# Reading an antibody interface with ArsD

The target was ArsD, the arsenical resistance operon trans-acting repressor from Listeriaceae.

Target sequence: MDISYYCSHDNGNIELEVFKSIHNDSFRNAHLVFAGEELNTHLYLKSESDIPFIQNKLVHAELTENGQKVLPIIIVNGMIMRRGGLLSPDELSDLLGIGIAIQIEEP

Starting antibody Fv, numbered sequentially along each chain: VH: QVQLVQSGAEVKKPGASVKVSCKASGYTFTDSIMNWVRQAPGQGLEWMGDINPRRGKTQYDKKFQGRVTMTRDTSISTAYMELSRLRSDDTAVYYCARTPLSEKTVTGFDVWGQGTTVTVSS VL: DIQMTQSPSFLSASVGDRVTITCRASQGILSFLAWYQQKPEKAPKRLIYAASKLQSGVPSRFSGSGSGTEFTLTISSLQPEDFATYYCQQQLLYPLTFGQGTKLEIK

The predicted pose of the binder on its target:
């Protein structure tokens, strides 16, 4: 499974911090197993470089058509899963098949 | 400054119940989760459960389910932990500890109460 | 439940020594680990959260590292006030389990 986050900047939000923790695991711990598959993650910040946002044709088209408000964009296995938002800890838990149940504020 | 102040020491007989209080000050009580942790003499720390004071939702460690009840009174910024059907191996120091939700990361327990000694003996 | 195993359980060291304490999780916990210091008859004190973030007011000789299943607390130059018991705690998944503790004693 390949998951790529295309964000305008690091906003320090809990949703992004959870993904960053997954992304920053060591190679030996990066085998977050969903059905025995290897997990590859990418985090791209437009504040650091525009290059990934131009090189990915789906992302580039979205930015050209809809502007910066379309960020963040989340791509899973080459397909856009989300526009304009991050995955919650629960959504990441379901997607990756890992148990995540952290202490969070309830609505 | 953030502070958690607990009720005083308790001596109980087996089969009784104990209710420990934890009064919070220096922060908005409903912007944090309150945890309860115990420590038997010479032993390590054991997480018992938590309560979100805003709506009173609780999570308990399964070993205490059916014996523990965690509540709060938001009008006096106080959390409570009640443990029933006490046994001698419930002898421990009981701590409250908060998880702040104002930070944008997983934080651990940043402020702890002073502890409440509960002794269960015949 | 996620089991946390600390190593060593007891450590004897001299002032000025470099000390390393290890914490291992029974499954991956990302970087959702805190370290606490507890002195006799006192409540625990948070030293580190999110595996490596130092609590404000904690001396810079304390550092944390690791992700996934293996984590380390390091004291670069041991001071007399550092003799205490140290606990790790995972915060990925309820129940929020602690390690068994490491007692650090004066040699």
């Amino acid at each position: 499974m390949d998951i790529s986050y295309y964000c305008s900047h690091d906003n320090g939000n809990i949703e992004l911090e959870v993904f960053k923790s997954i992304h920053n695991d060591s190679f030996r711990n990066a085998h977050l197993v969903f059905a025995g598959e290897e997990l590859n993650t990418h985090l791209y910040l437009k504040s650091e470089s525009d290059i990934p946002f131009i090189q990915n044709k789906l992302v580039h088209a979205e930015l050209t058509e809809n502007g910066q408000k379309v960020l963040p964009i989340i791509i899973v296995n080459g397909m856009i899963m989300r526009r304009g938002g991050l995955l919650s800890p629960d959504e990441l838990s379901d997607l990756l098949g890992i148990g995540i149940a952290i202490q969070i504020e309830e609505p | 400054q953030v502070q958690l102040v607990q009720s005083g020491a308790e001596v109980k007989k087996p089969g009784a119940s104990v209710k420990v209080s934890c009064k919070a000050s220096g922060y908005t009580f409903t912007d944090s989760i309150m945890n309860w942790v115990r420590q038997a003499p010479g032993q390590g720390l054991e997480w018992m459960g938590d309560i979100n004071p805003r709506r009173g939702k609780t999570q308990y460690d399964k070993k205490f389910q059916g014996r523990v009840t965690m509540t709060r009174d938001t009008s006096i910024s106080t959390a409570y932990m009640e443990l029933s059907r006490l046994r001698s191996d419930d002898t421990a120091v009981y701590y409250c500890a908060r998880t702040p939700l104002s930070e944008k990361t997983v934080t651990g327990f940043d402020v702890w109460g002073q502890g409440t000694t509960v002794t269960v003996s015949s | 439940d996620i089991q946390m195993t600390q190593s060593p359980s007891f450590l004897s060291a001299s002032v000025g020594d470099r000390v390393t304490i290890t914490c291992r999780a029974s499954q991956g916990i990302l970087s959702f680990l805190a370290w606490y210091q507890q002195k006799p008859e006192k409540a625990p004190k948070r030293l580190i959260y999110a595996a490596s973030k130092l609590q404000s007011g904690v001396p810079s000789r304390f550092s944390g590292s690791g992700s996934g299943t293996e984590f380390t607390l390091t004291i670069s130059s041991l001071q007399p006030e550092d003799f205490a018991t140290y606990y790790c705690q995972q915060q990925l998944l309820y129940p929020l389990t602690f390690g068994q503790g490491t007692k650090l004693e004066i040699k």

Every structure and binding outcome described here was computed rather than measured.

## The CDR3 loops and CDR-H2

In round 1, the VH E103→S / VL L92→F variant was predicted to bind more strongly than the starting design. In CDR-L3, VL L92 had rested against target I100. The larger, aromatic phenylalanine lay against target S21 and F27 instead, while keeping the backbone hydrogen bond to target A101. Nearby, VL L30 gained contact with target E17.

In CDR-H3, VH E103 had made no lasting contact, whereas serine brushed target N13, I14 and E105. Removing a negative charge near target E105 may have helped, as may the new aromatic packing, but their effects could not be separated. Both replacements were carried into the baseline, the best design so far.

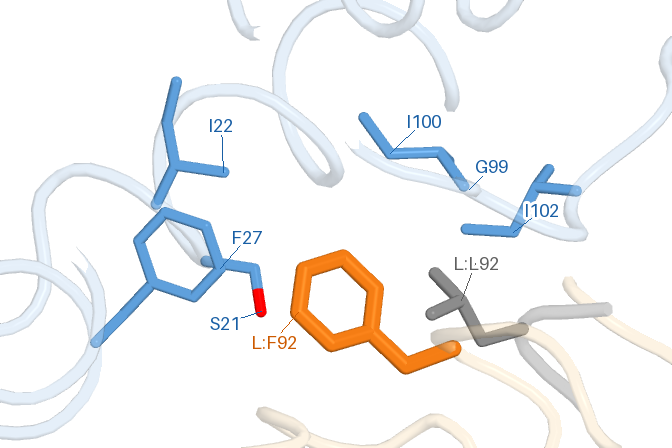
VL L92→F near target S21, F27 and I100, with the old side chain gray, the new one orange and target residues blue. These views use one predicted model apiece and draw its polar contacts as dashes; the text follows the consensus of the predictions, so the two can differ.

In round 2, VH R54→H / VH K104→M made the predicted interaction much weaker relative to the baseline. VH R54, in CDR-H2, had only grazed target E106, and VH K104, in CDR-H3, had been similarly marginal at target G12 and I14. The variant could not be placed reliably on the target, so its contacts were unknown. Both replacements reduced positive charge facing an acidic protein, a possible cause, though this round could not apportion the loss. Neither was kept.

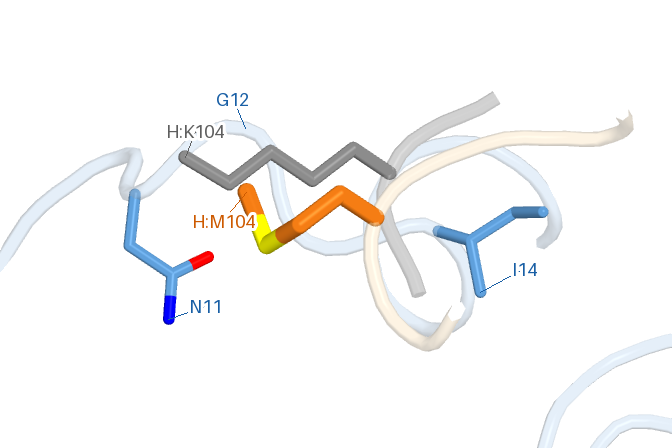
VH K104→M beside target N11, G12 and I14.

## CDR-L1 beside the target's helices

In round 3, VL G28→E appeared to have essentially no effect on modelled binding. Glycine had skimmed target S21 and S26, and the glutamate side chain settled against target S26 and F27. Elsewhere, VH K57 gained a salt bridge to target D90 and VL L96 met target A101, but VL L30 lost target E17 and VL F92 lost target S21. The gains and losses may have cancelled, and the baseline stayed as it was.

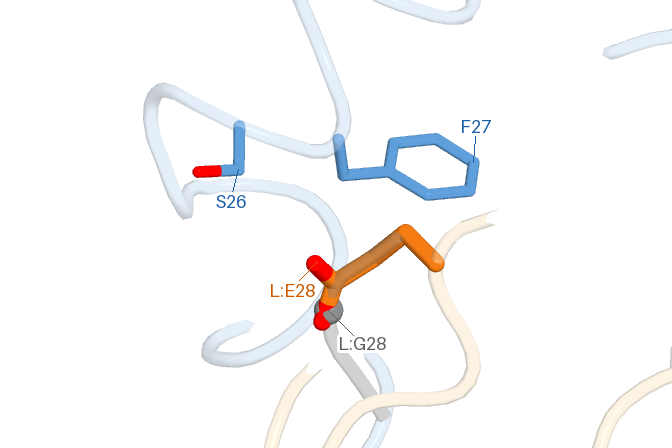
VL G28→E beside target S26 and F27.

The VL F32→Y variant of round 4 was predicted to bind about as strongly as the baseline. Either ring packed against target I102, suggesting that the shared aromatic surface did the work and the added hydroxyl offered little. The contacts of VL L30 with target E17 and VL F92 with target S21 again disappeared without an evident net cost. Phenylalanine was retained.

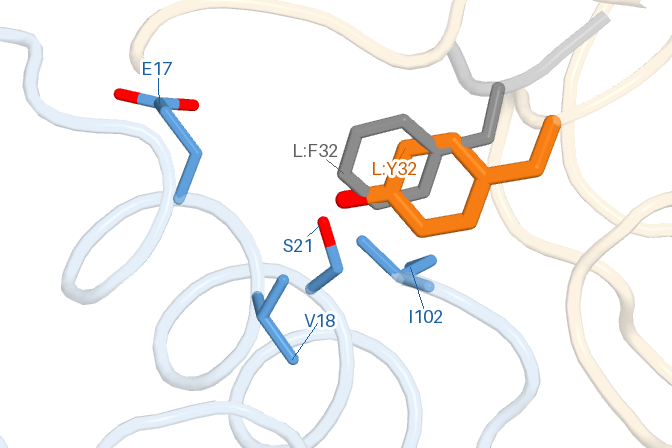
VL F32→Y among target E17, V18, S21 and I102.

## CDR-H3 near target I14

Relative to the baseline, VH S103→G in round 5 made the computed interaction weaker. Serine had touched target N13, I14 and E105 only lightly, and the glycine variant gave no dependable bound arrangement. Such faint contacts hardly explained the loss. Glycine allows many more backbone conformations, so one inference was that the loop held its shape less well. Serine stayed.

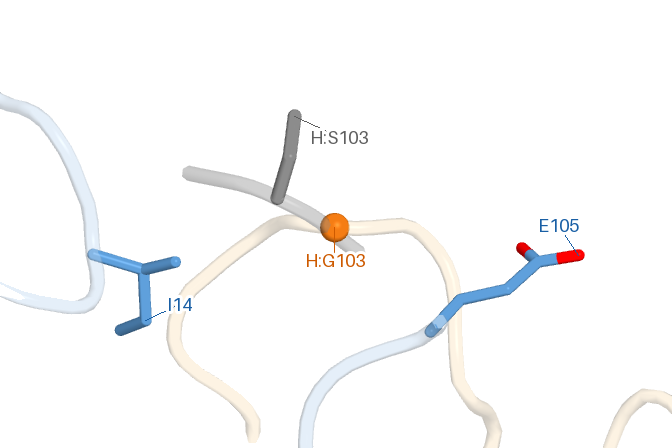
VH S103→G near target I14 and E105.

In round 6, VH K104→E appeared to impair predicted binding. Lysine had sat at the fringe of target G12 and I14, with no salt bridge to lose, and with glutamate the placement of the antibody became uncertain. Reversing the charge might have been unfavorable near an acidic target, but the contacts did not establish this. The replacement was dropped.

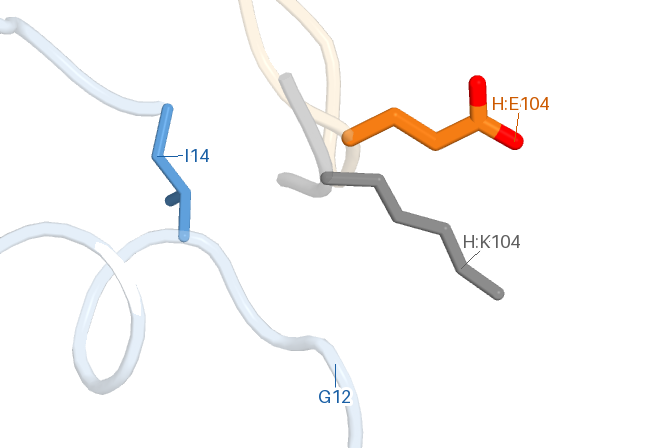
VH K104→E, laid onto the earlier design's pose, near target G12 and I14.

The VH R55→L / VH T105→P variant of round 7 was expected to bind less strongly than the baseline. VH R55, in CDR-H2, had just reached target E106, and VH T105 had just reached target I14. No trustworthy complex emerged for the variant. Leucine removed a positive charge, while proline restricted the CDR-H3 backbone and removed an amide hydrogen. Either could have mattered, and neither was carried forward.

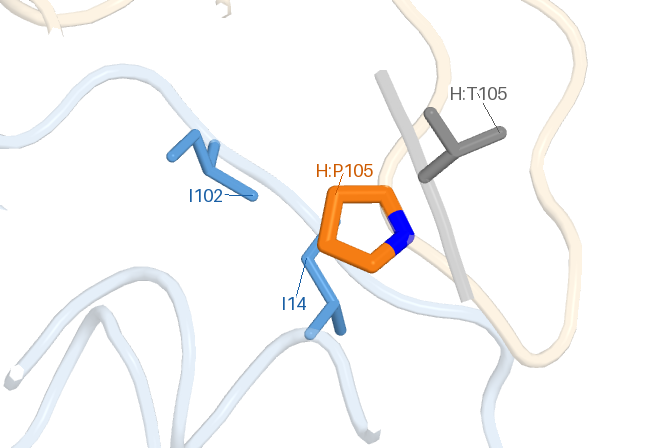
VH T105→P, laid onto the earlier design's pose, near target I14 and I102.

## CDR-L3 and the CDR-H2 edge

In round 8, VL F92→A made the modelled interaction weaker than the baseline's. Phenylalanine had packed against target S21 and F27 while its backbone bonded to target A101. The alanine variant had no well-defined position on the target. Because alanine can in principle make the same backbone bond, the loss pointed toward the side chain: a methyl group probably could not fill the space the ring had occupied. The baseline kept phenylalanine.

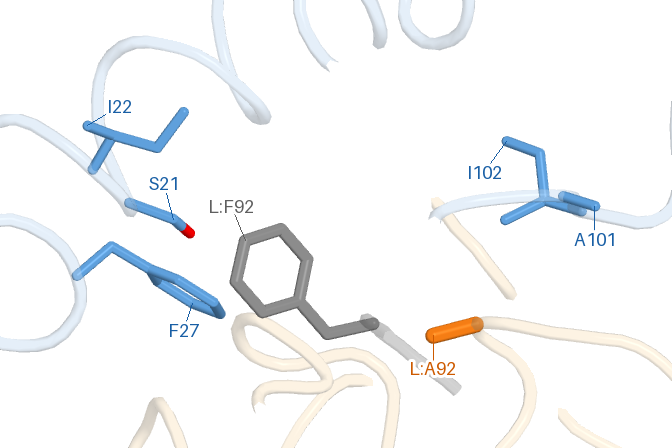
VL F92→A among target S21, I22, F27, A101 and I102.

In round 9, VH R54→N / VL L93→V appeared to impair binding in the prediction. Asparagine, shorter and neutral, gave up the arginine's glancing contact with target E106. VL L93 had lain against the hydrophobic side chain of target I100, whereas valine met target G99, which offers only backbone. VL L30 also lost target E17, and VL F92 lost target S21. Poorer packing and reduced charge attraction were both plausible causes, and the pair was set aside.

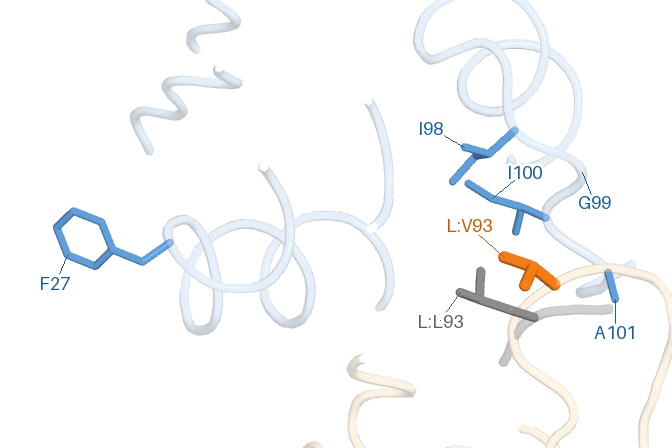
VL L93→V near target F27, I98, G99, I100 and A101.

The VH R55→N / VL F92→Y variant of round 10 was predicted to bind far less strongly than the baseline. It removed a positive charge bordering target E106 and added a hydroxyl to the ring that had rested on target S21 and F27. Burying a hydroxyl without a hydrogen-bond partner is costly, but the complex was too uncertain to show whether that happened, or which replacement mattered more. Both were discarded.

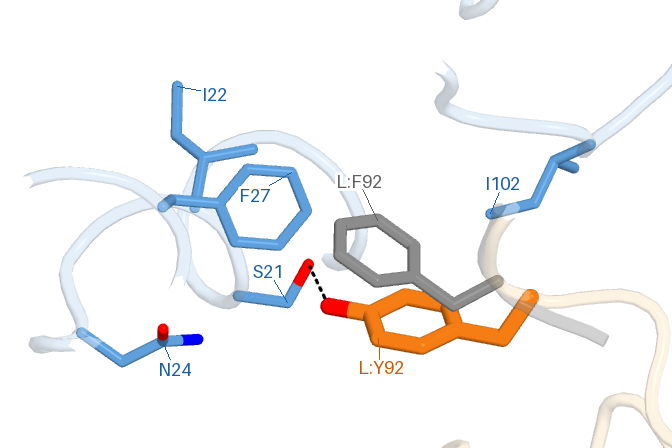
VL F92→Y near target S21, I22, N24, F27 and I102.

Relative to the baseline, VL F92→V / VL Y94→L in round 11 made the computed interaction much weaker. VL Y94 had lain along target G99, I100 and A101, with a backbone hydrogen bond to target G99 and a further hydrogen bond to target Q103. VL F92 had linked that same target loop to target S21 and F27. With smaller aliphatic residues at both positions, no reliable binding geometry was found. CDR-L3 probably depended on its aromatic surface, although the share due to VL Y94 was not isolated. The baseline was unchanged.

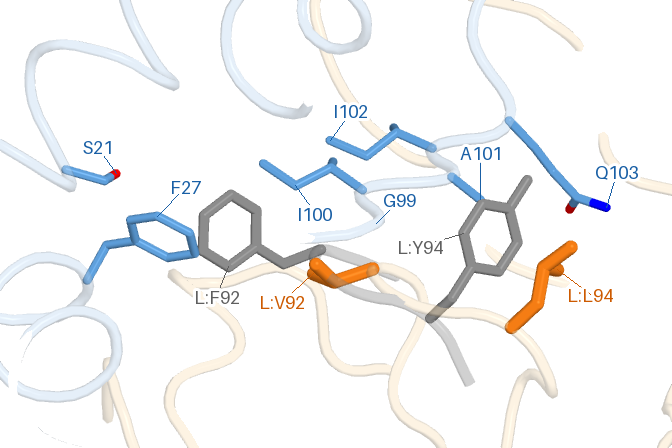
VL F92→V / VL Y94→L with target S21, F27 and the stretch from G99 to Q103.

In round 12, VH R55→L alone appeared to impair modelled binding. The arginine's slight contact with target E106 vanished, and leucine found no steady partner. Opposite charges attract without close packing, so the arginine may have contributed more than its contact suggested. This result also meant that the loss in round 7 need not have come from proline. Arginine was retained.

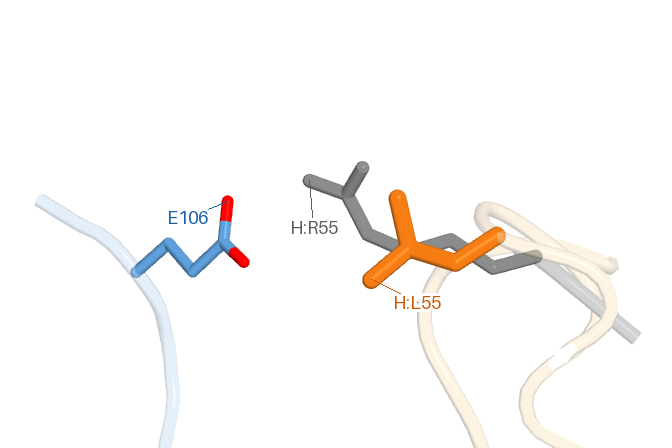
VH R55→L near target E106.

## CDR-H1 and CDR-H3

The VH I33→V variant of round 13 was predicted to bind more strongly than the baseline. This CDR-H1 position packed against target Q103 both before and after, while VL L96 gained contact with target A101. Valine keeps isoleucine's branching near the backbone but is one carbon smaller, which may have let the target loop settle more closely between VH and VL. The replacement joined the baseline.

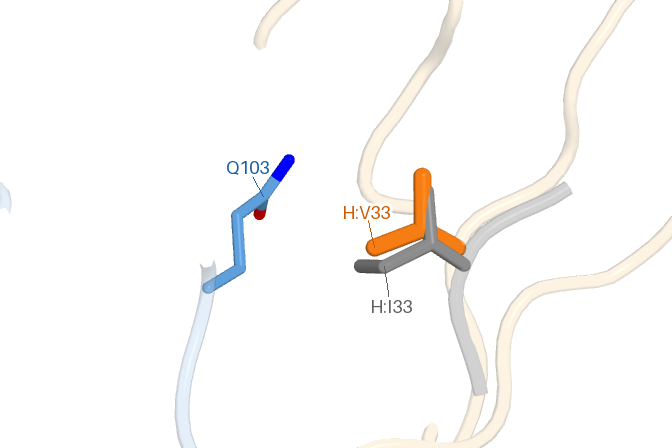
VH I33→V beside target Q103.

In round 14, VH K104→M made the predicted interaction much weaker relative to that new baseline. Lysine had only skirted target G12 and I14, yet the methionine variant could not be positioned with confidence. Those contacts did not explain so large a loss. Methionine is similar in length, so the lysine's amino group seemed important. Simple charge attraction was an incomplete account, however, since glutamate had cost less, albeit against an earlier baseline. The methionine might by itself have explained round 2, and it was again rejected.

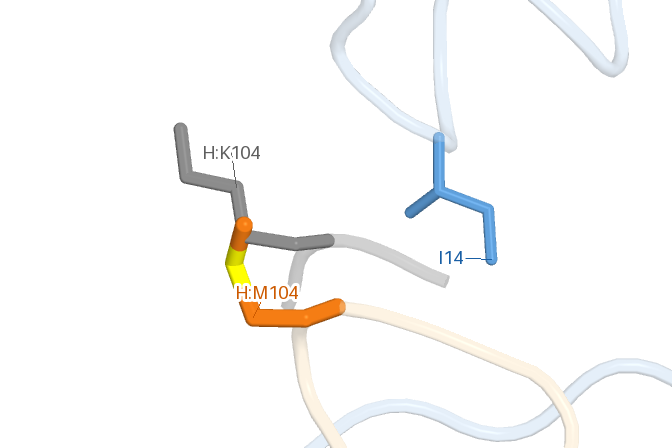
VH K104→M beside target I14.

## VL around target S21

In round 15, VL L30→G appeared to improve predicted binding greatly. Leucine, in CDR-L1, had pressed against target E17 and S21, whereas glycine only grazed target S21. The gains came at other positions: the backbone of VL G28 formed a hydrogen bond to target D25, and VL F92 gained packing against target I102. Removing bulk, or freeing the backbone, may have let VL seat itself better along the helix. A side chain that makes contacts can thus still hinder its neighbors. Glycine entered the baseline.

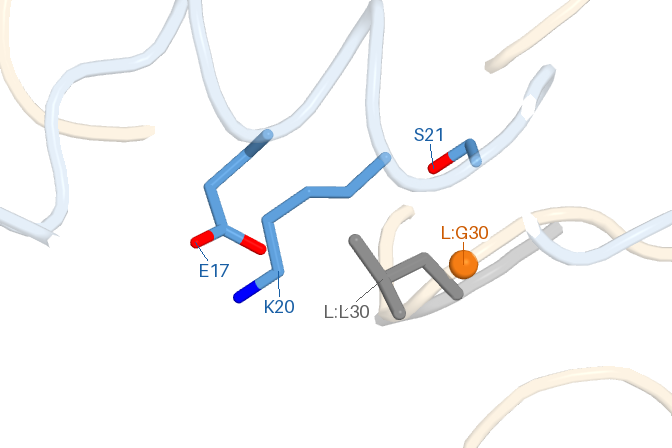
VL L30→G beside target E17, K20 and S21.

The VL F92→Y variant of round 16 was expected to bind less strongly than the updated baseline. Tyrosine kept the contact with target S21 and the backbone bond to target A101, but lost the packing against target I102. Its hydroxyl may have shifted the ring away from that hydrophobic side chain. The same chemical change had been neutral at VL F32, suggesting that position 92 was the more demanding site. Phenylalanine remained.

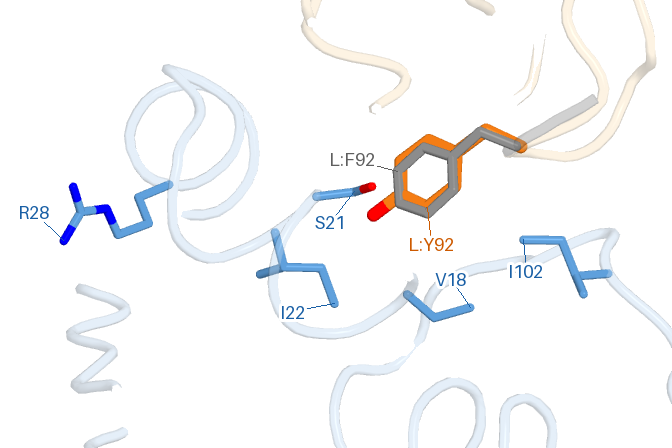
VL F92→Y among target V18, S21, I22, R28 and I102.

## CDR-H1

In round 17, VH D31→S made the computed interaction neither clearly stronger nor weaker than the baseline's. Neither aspartate nor serine held a steady contact with the target, consistent with a position outside the binding surface. Removing a negative charge was evidently not enough in itself to help against this acidic protein. The replacement was not adopted.

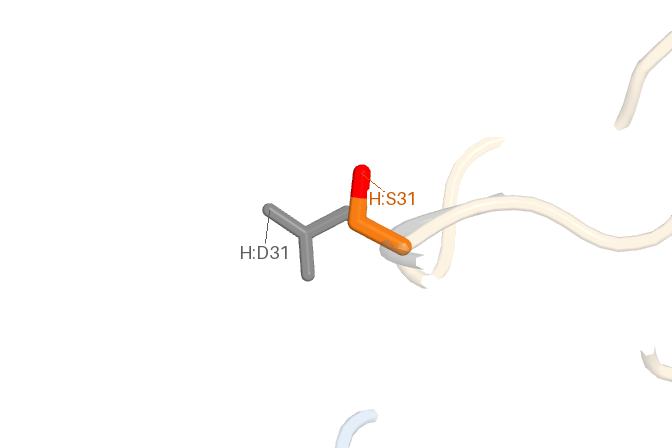
VH D31→S, with no target residue close enough to be drawn.

## The whole interface

The best design overall came from round 15 and carried VH I33→V / VH E103→S / VL L30→G / VL L92→F. It was predicted to bind far more strongly than the starting design, with a confidently modelled interface.

Final sequence: VH: QVQLVQSGAEVKKPGASVKVSCKASGYTFTDSVMNWVRQAPGQGLEWMGDINPRRGKTQYDKKFQGRVTMTRDTSISTAYMELSRLRSDDTAVYYCARTPLSSKTVTGFDVWGQGTTVTVSS VL: DIQMTQSPSFLSASVGDRVTITCRASQGIGSFLAWYQQKPEKAPKRLIYAASKLQSGVPSRFSGSGSGTEFTLTISSLQPEDFATYYCQQQFLYPLTFGQGTKLEIK

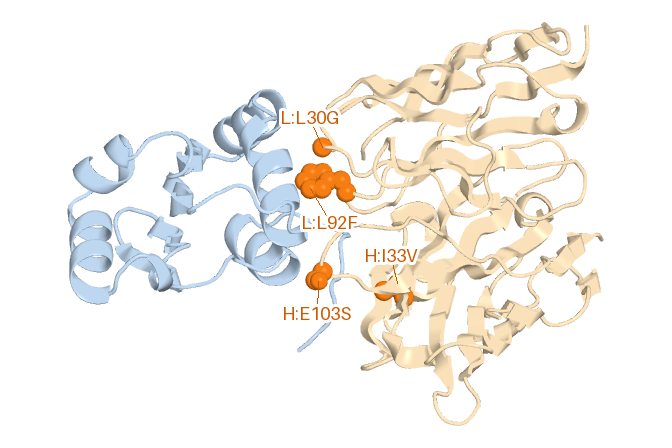
The whole final complex, with the target pale blue, the binder pale orange and side chains that differ from the start as orange spheres.

The predictions favored a binder that gripped the target loop from G99 to E105 through hydrophobic packing and hydrogen bonds. In CDR-L3, that meant phenylalanine at VL 92, spanning target S21 and I102 and bonding to the backbone of target A101. Beside it, VL Y94 bonded to target G99 and Q103, while VL L93 and L96 covered target I100 and A101, respectively. A compact valine was preferred at VH 33, against target Q103, which also formed a hydrogen bond with VH N52. Hydrophobic VH L101 lay along target Q103 to E105, and VH V106 met target I102.

Along the target's helices, the predictions favored glycine at VL 30 and accepted either phenylalanine or tyrosine at VL 32. In the final arrangement, VL F32 packed against target E17, V18 and I102, VL Q27 rested on target F27, and the VL G28 backbone bonded to target D25 and R28.

At the rim, they favored serine at VH 103, lysine at VH 104 and arginine at VH 55, however faint their contacts looked. The choices to avoid were leucine's bulk at VL 30, alanine or tyrosine at VL 92, glycine at VH 103, methionine or glutamate at VH 104, and leucine at VH 55. Replacements at VH R54, VH T105, VL L93 and VL Y94 were tried only in pairs, so the predictions gave more tentative support to leaving those residues alone.